Interviewer: The target is a DNA-binding helix-turn-helix protein from Enterobacterales: MLFRKSKHLICKVMLNMLSIFFIDGATMLPVRLKIARLRANLTQEKLGVLAGIEEATARSRISQYESGIHRPTFEMMCAFARVLNVPECYFYTVDDDFAEAVLDLYSRWESKS

The starting antibody Fv is: VH: QVQLQESGPGLVKPSETLSLTCTVSGFSISRRSLHWVRQAPGKGLEWLGVIYNDGTAEYNTPFTSRLTISVDTSKNQFSLKLSSVTAADTAVYYCAREAEMGLRHWGQGTLVTVSS VL: EIVLTQSPDFQSVTPKEKVTITCRASQSVDGNLHWYQQKPDQSPKLLIKHANYSASGIPSRFSGSGSGTDFTLTINSLEAEDAATYYCQQTNSGPETFGQGTKLEIK

Where do they meet?

Designer: At a mostly helical site. One target stretch, Pro30 to Arg39, mixes hydrophobic and basic residues; another, Asp95 to Asp104, is rich in acids. Numbering runs sequentially along each chain. All structures and binding changes here are computational predictions, not observations.

Interviewer: What does heavy-chain R97L+E100Q do?

Designer: Heavy-chain Arg97 starts with a salt bridge to target Glu100, while heavy-chain Glu100 pairs with target Arg32 and Arg39. The mutant is predicted to bind more tightly and becomes the running best. Leu97 makes no lasting contact, but Gln100 hydrogen-bonds to target Arg32, Tyr90 and Glu100. A neutral amide probably suits a pocket holding both charges, though neither mutation is tested alone.

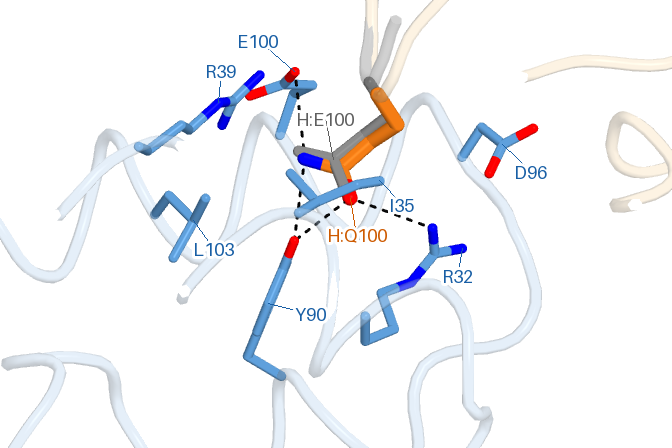
Heavy-chain E100Q near target Arg32, Tyr90 and Glu100, with the old side chain gray, the new orange and target residues blue. These views use one predicted model apiece and draw its polar contacts as dashes; the text follows the consensus of the predictions, so the two can differ.

Interviewer: And light-chain A55T+S56R?

Designer: Ala55 grazes target Asp96, and Ser56 hydrogen-bonds to that residue's backbone and side chain. This mutant is predicted to bind more weakly than the running best. Arg56 pairs with target Asp95, but the serine's bonds disappear, as does heavy-chain Arg104's bridge to target Asp96. The new charge pair apparently cannot repay those losses.

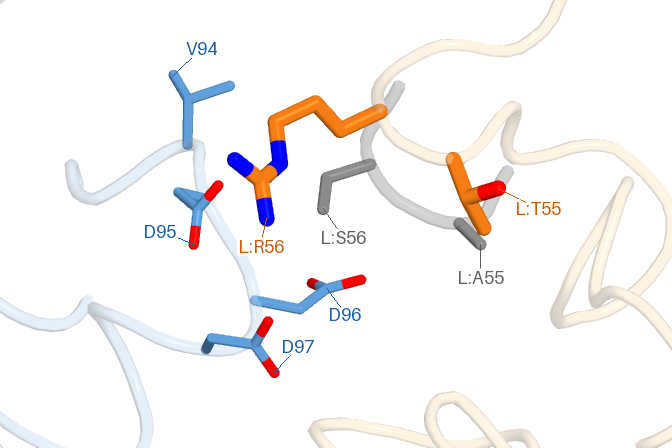
Light-chain A55T+S56R beside target Asp95 and Asp96.

Interviewer: What about heavy-chain A99N+M101L?

Designer: Ala99 lightly contacts target Asp97 and Glu100; Met101 rests against target Lys34 and Ile35. The pair is predicted to bind much more weakly. Asn99 hydrogen-bonds to target Asp97 and Leu101 still meets target Ile35, but the antibody shifts. Branched leucine may fit less well than flexible methionine, although either mutation could be responsible.

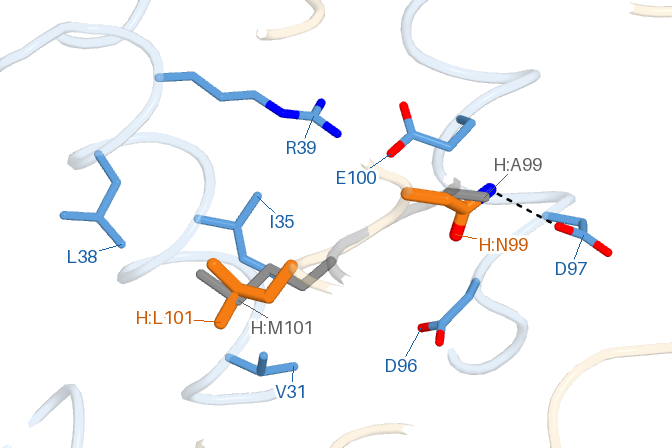
Heavy-chain A99N+M101L near target Ile35, Asp97 and Glu100.

Interviewer: How does heavy-chain N53S+Q100E fare?

Designer: Asn53 has no regular partner, while Gln100 bonds to target Arg32, Tyr90 and Glu100. The model has it binding more weakly. The restored glutamate regains salt bridges to target Arg32 and Arg39 but sits near target Glu100. Since Ser53 also lacks a partner, repulsion between the acids is the likelier cause.

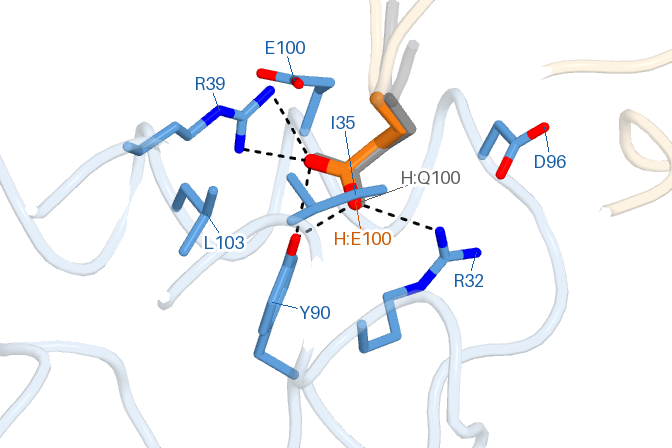
Heavy-chain Q100E among target Arg32, Arg39 and Glu100.

Interviewer: And heavy-chain A99K+Q100R with light-chain A55R?

Designer: The alanines skim the target's acidic stretch, and Gln100 occupies its pocket. This combination is predicted to bind far more weakly, with no reliable placement on the target. Long, positive side chains may crowd the site, and heavy-chain Arg100 could repel target Arg32.

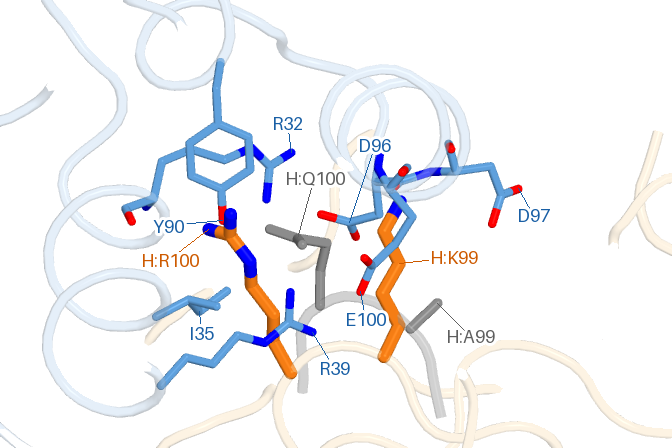
Heavy-chain A99K+Q100R, overlaid on the earlier pose, near target Arg32, Asp97 and Glu100.

Interviewer: What happens with heavy-chain R31D+R104L?

Designer: Arg31 contacts target Asp104 and Ser107; Arg104 forms salt bridges with target Asp96 and Asp97. The mutant is expected to bind much more weakly. Its position is uncertain, but removing positive charges and adding an acid plausibly works against this acidic surface.

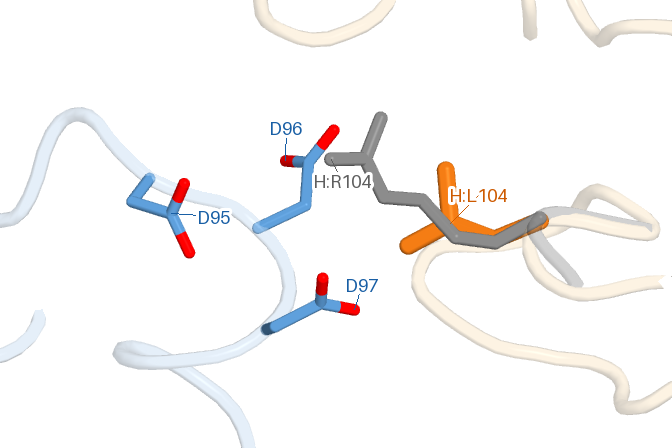
Heavy-chain R104L, overlaid on the earlier pose, beside target Asp96 and Asp97.

Interviewer: How about light-chain G31T+H50F+N52Q?

Designer: Of these, only His50 has a steady contact, against target Lys34. The mutant is predicted to bind more tightly, and all three mutations join the running best. Phe50 covers target Lys34, Ile35 and Leu38, Thr31 hydrogen-bonds to that lysine, and Gln52 brushes target Glu66 and Ser67. A nonpolar ring probably suits this helix face, though the gain belongs to the group.

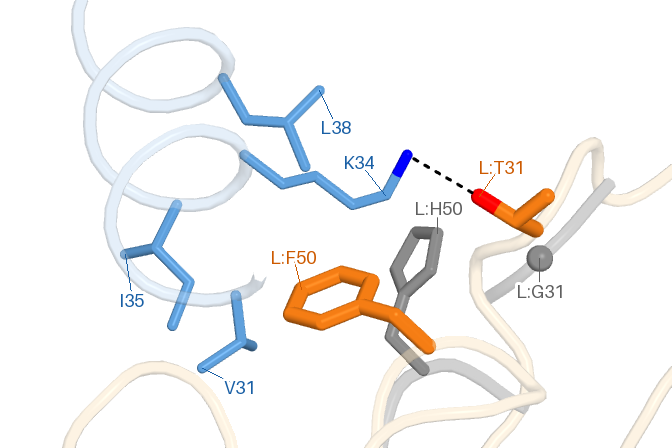
Light-chain G31T+H50F beside target Lys34, Ile35 and Leu38.

Interviewer: And heavy-chain R32Y+Q100E with light-chain Y53H?

Designer: Heavy-chain Arg32 now pairs with target Asp97, and Gln100 retains its pocket bonds. Light-chain Tyr53 lies against target Pro30, Val31 and Lys34 and bonds to the target's Glu66 backbone. Predictions have this mutant binding far more weakly, without a dependable structure. More negative charge facing the target's acids may contribute.

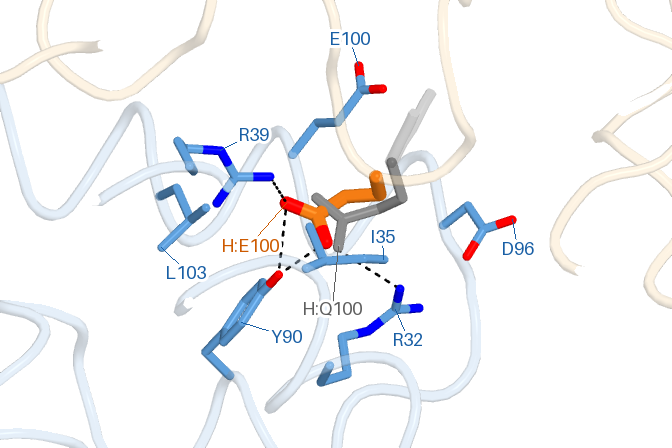
Heavy-chain Q100E near target Arg32, Asp96 and Glu100.

Interviewer: What of heavy-chain Q100M+M101V with light-chain T31K?

Designer: Gln100 bonds within its pocket, Met101 meets target Ile35 and Leu38, and Thr31 bonds to target Lys34. This one is predicted to bind much more weakly. Its contacts are unresolved, but methionine cannot reproduce the amide's hydrogen bonds, and the new lysine might repel target Lys34.

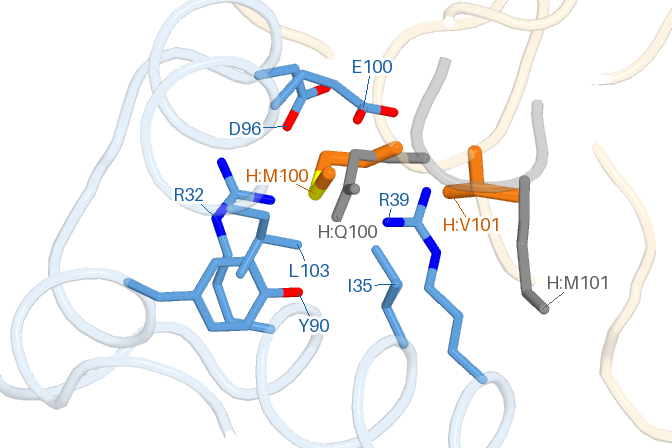
Heavy-chain Q100M+M101V near target Arg32, Ile35 and Tyr90.

Interviewer: Suppose heavy-chain R32Y+Q100E comes with light-chain F50H?

Designer: That alters the bridge to target Asp97, the glutamine's pocket bonds, and the ring covering target Lys34, Ile35 and Leu38. The mutant is computed to bind far more weakly. No trustworthy arrangement emerges, so poorer charge matching and lost hydrophobic contact remain possibilities that cannot be separated.

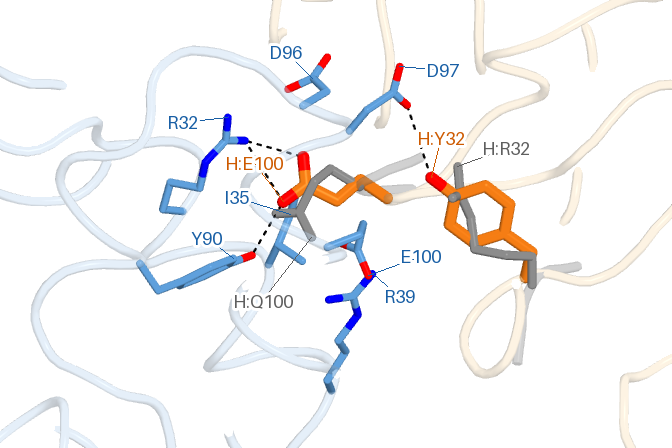
Heavy-chain R32Y+Q100E near target Arg32, Asp97 and Glu100.

Interviewer: What does light-chain N32L+F50W do?

Designer: Asn32 just reaches target Leu38, on the helix that Phe50 covers. The pair is predicted to bind much more weakly. Leu32 meets target Lys34, Trp50 lies against target Val31, Ile35 and Asp96, and light-chain Tyr53 loses target Pro30 and Val31. The bulkier ring may displace its neighbour.

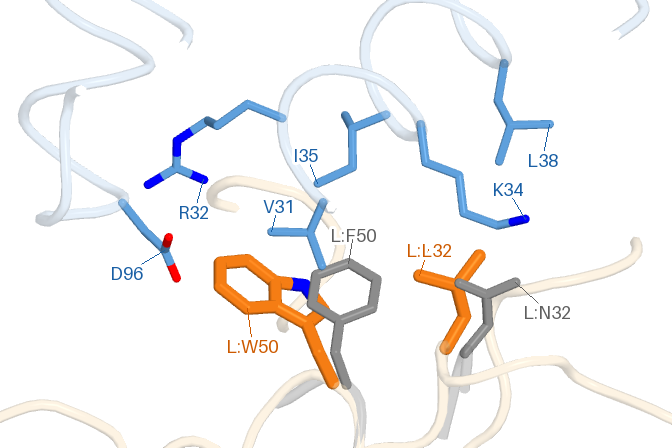
Light-chain N32L+F50W near target Val31, Lys34 and Ile35, with the earlier binder overlaid on the new pose.

Interviewer: And heavy-chain R104K with light-chain Y53L?

Designer: Arg104 now only skirts target Asp96 and Asp97, while Tyr53 covers target Pro30, Val31 and Lys34. In the model, this binds far more weakly. Lys104 pairs with target Asp97, but Leu53 keeps only target Val31, the antibody shifts, and light-chain Phe50 loses target Leu38. Leucine may be a poor substitute for a broad, flat ring.

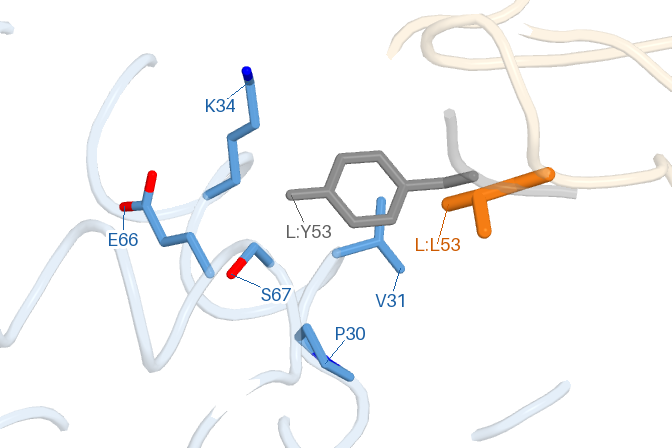
Light-chain Y53L beside target Pro30, Val31 and Lys34.

Interviewer: What about heavy-chain A99Y+R104N with light-chain Y53F?

Designer: Ala99 sits against target Asp96, with Arg104 nearby, and Tyr53 spans target Pro30, Val31 and Lys34. The mutant is predicted to bind much more weakly and cannot be placed with confidence. Tyrosine may be too large for heavy-chain position 99, but no contacts establish the cause.

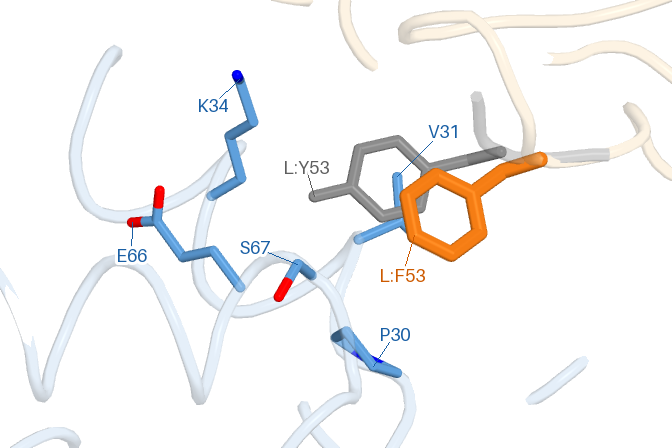
Light-chain Y53F near target Pro30, Val31 and Glu66.

Interviewer: How does light-chain N32I+F50M+Q52E compare?

Designer: Asn32 grazes target Leu38, Gln52 skims target Glu66 and Ser67, and Phe50 covers target Lys34, Ile35 and Leu38. The result is expected to bind more weakly. Ile32 settles against target Leu38, but Met50 retains only target Lys34, which Glu52 scarcely reaches. Losing the ring's coverage probably outweighs the added contact.

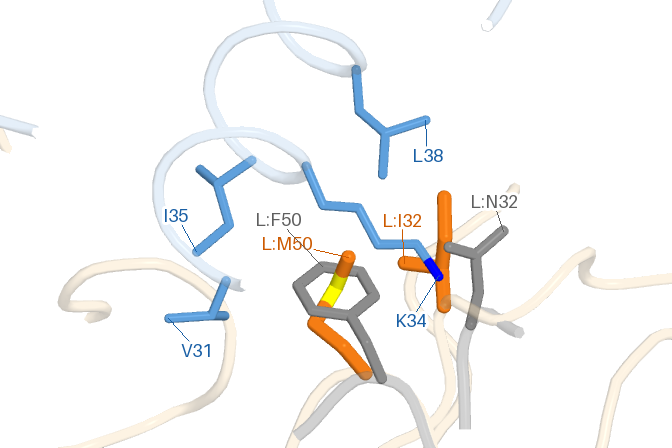
Light-chain N32I+F50M beside target Lys34, Ile35 and Leu38.

Interviewer: And light-chain K49E+F50W+Q52L?

Designer: Framework Lys49 pairs with target Asp96 despite lying near target Arg32. Phe50 covers the helix, and Gln52 is peripheral. This mutant is predicted to bind far more weakly, with its geometry unsettled. Glutamate could turn attraction to target Asp96 into repulsion, and tryptophan may again be oversized.

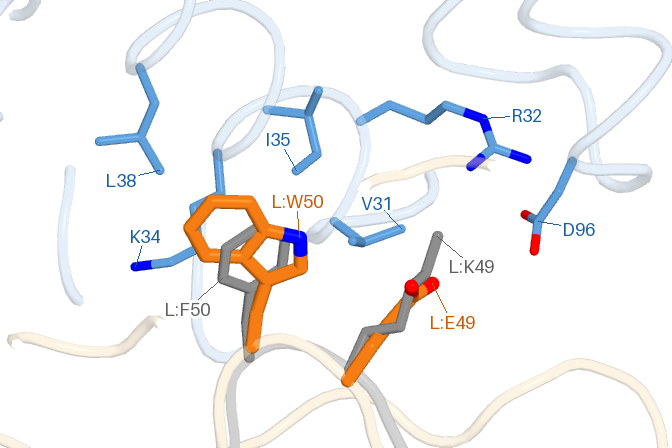
Light-chain K49E+F50W near target Arg32, Ile35 and Asp96.

Interviewer: What happens with heavy-chain A57T and light-chain F50H?

Designer: Ala57 has no lasting contact; Phe50 spans target Lys34, Ile35 and Leu38. The model has the mutant binding much more weakly. His50 keeps only target Lys34. Because Thr57 also makes no steady contact, this is the clearest suggestion that phenylalanine's hydrophobic coverage matters.

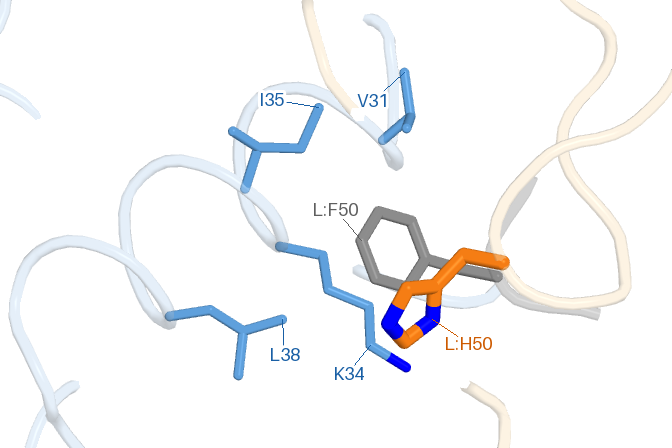
Light-chain F50H beside target Lys34, Ile35 and Leu38.

Interviewer: And heavy-chain A99T with light-chain Y53F?

Designer: Ala99 rests against target Asp96; Tyr53 covers target Pro30, Val31 and Lys34 and bonds to the target's Glu66 backbone. The mutant is predicted to bind more tightly and becomes the running best. Thr99 hydrogen-bonds to target Asp97, and Phe53 keeps target Pro30 and Val31 without the backbone bond. Heavy-chain Arg32 switches to target Glu100 and Asp104, while light-chain Phe50 gains target Val31. Asparagine at heavy-chain 99 also bonds to target Asp97 in an earlier mutant, so overall fit probably matters more than that bond. Neither mutation earns sole credit.

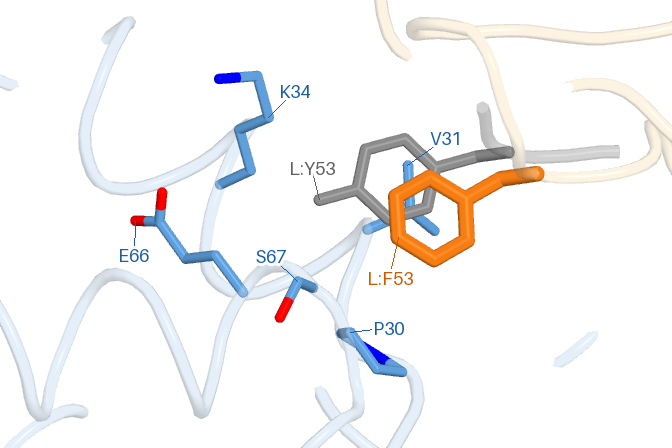
Light-chain Y53F beside target Pro30, Val31 and Lys34.

Interviewer: Which design is best overall?

Designer: The one carrying heavy-chain R97L+A99T+E100Q and light-chain G31T+H50F+N52Q+Y53F, predicted to bind much more tightly than the start.

Its sequence is: VH: QVQLQESGPGLVKPSETLSLTCTVSGFSISRRSLHWVRQAPGKGLEWLGVIYNDGTAEYNTPFTSRLTISVDTSKNQFSLKLSSVTAADTAVYYCALETQMGLRHWGQGTLVTVSS VL: EIVLTQSPDFQSVTPKEKVTITCRASQSVDTNLHWYQQKPDQSPKLLIKFAQFSASGIPSRFSGSGSGTDFTLTINSLEAEDAATYYCQQTNSGPETFGQGTKLEIK

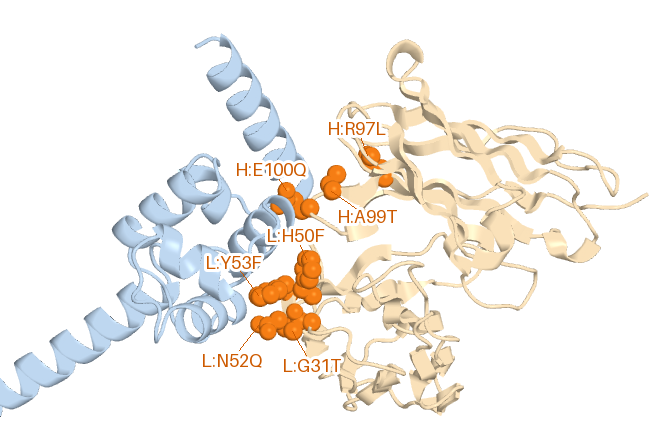
The final complex, with the target pale blue, the binder pale orange and side chains differing from the start as orange spheres.

Interviewer: What does this target want from a binder?

Designer: The predictions favor matching each part of the site separately. In the pocket formed by target Arg32, Tyr90 and Glu100, they favor neutral glutamine at heavy-chain 100, which can both donate and accept hydrogen bonds. Over target Pro30, Val31, Ile35 and Leu38, they favor phenylalanines at light-chain 50 and 53, alongside flexible heavy-chain Met101.

The acidic stretch is met by positive heavy-chain Arg31 and Arg32 and light-chain Lys49, with hydrogen bonds from heavy-chain Thr99 and His105. Polar light-chain Thr31, Gln52 and Ser56 add bonds around the edges.

The predictions disfavor charge at heavy-chain 100, bulk at heavy-chain 99, acids facing the acidic stretch, and histidine, methionine or tryptophan at light-chain 50. Because the mutations come in groups, each single-position preference remains an inference.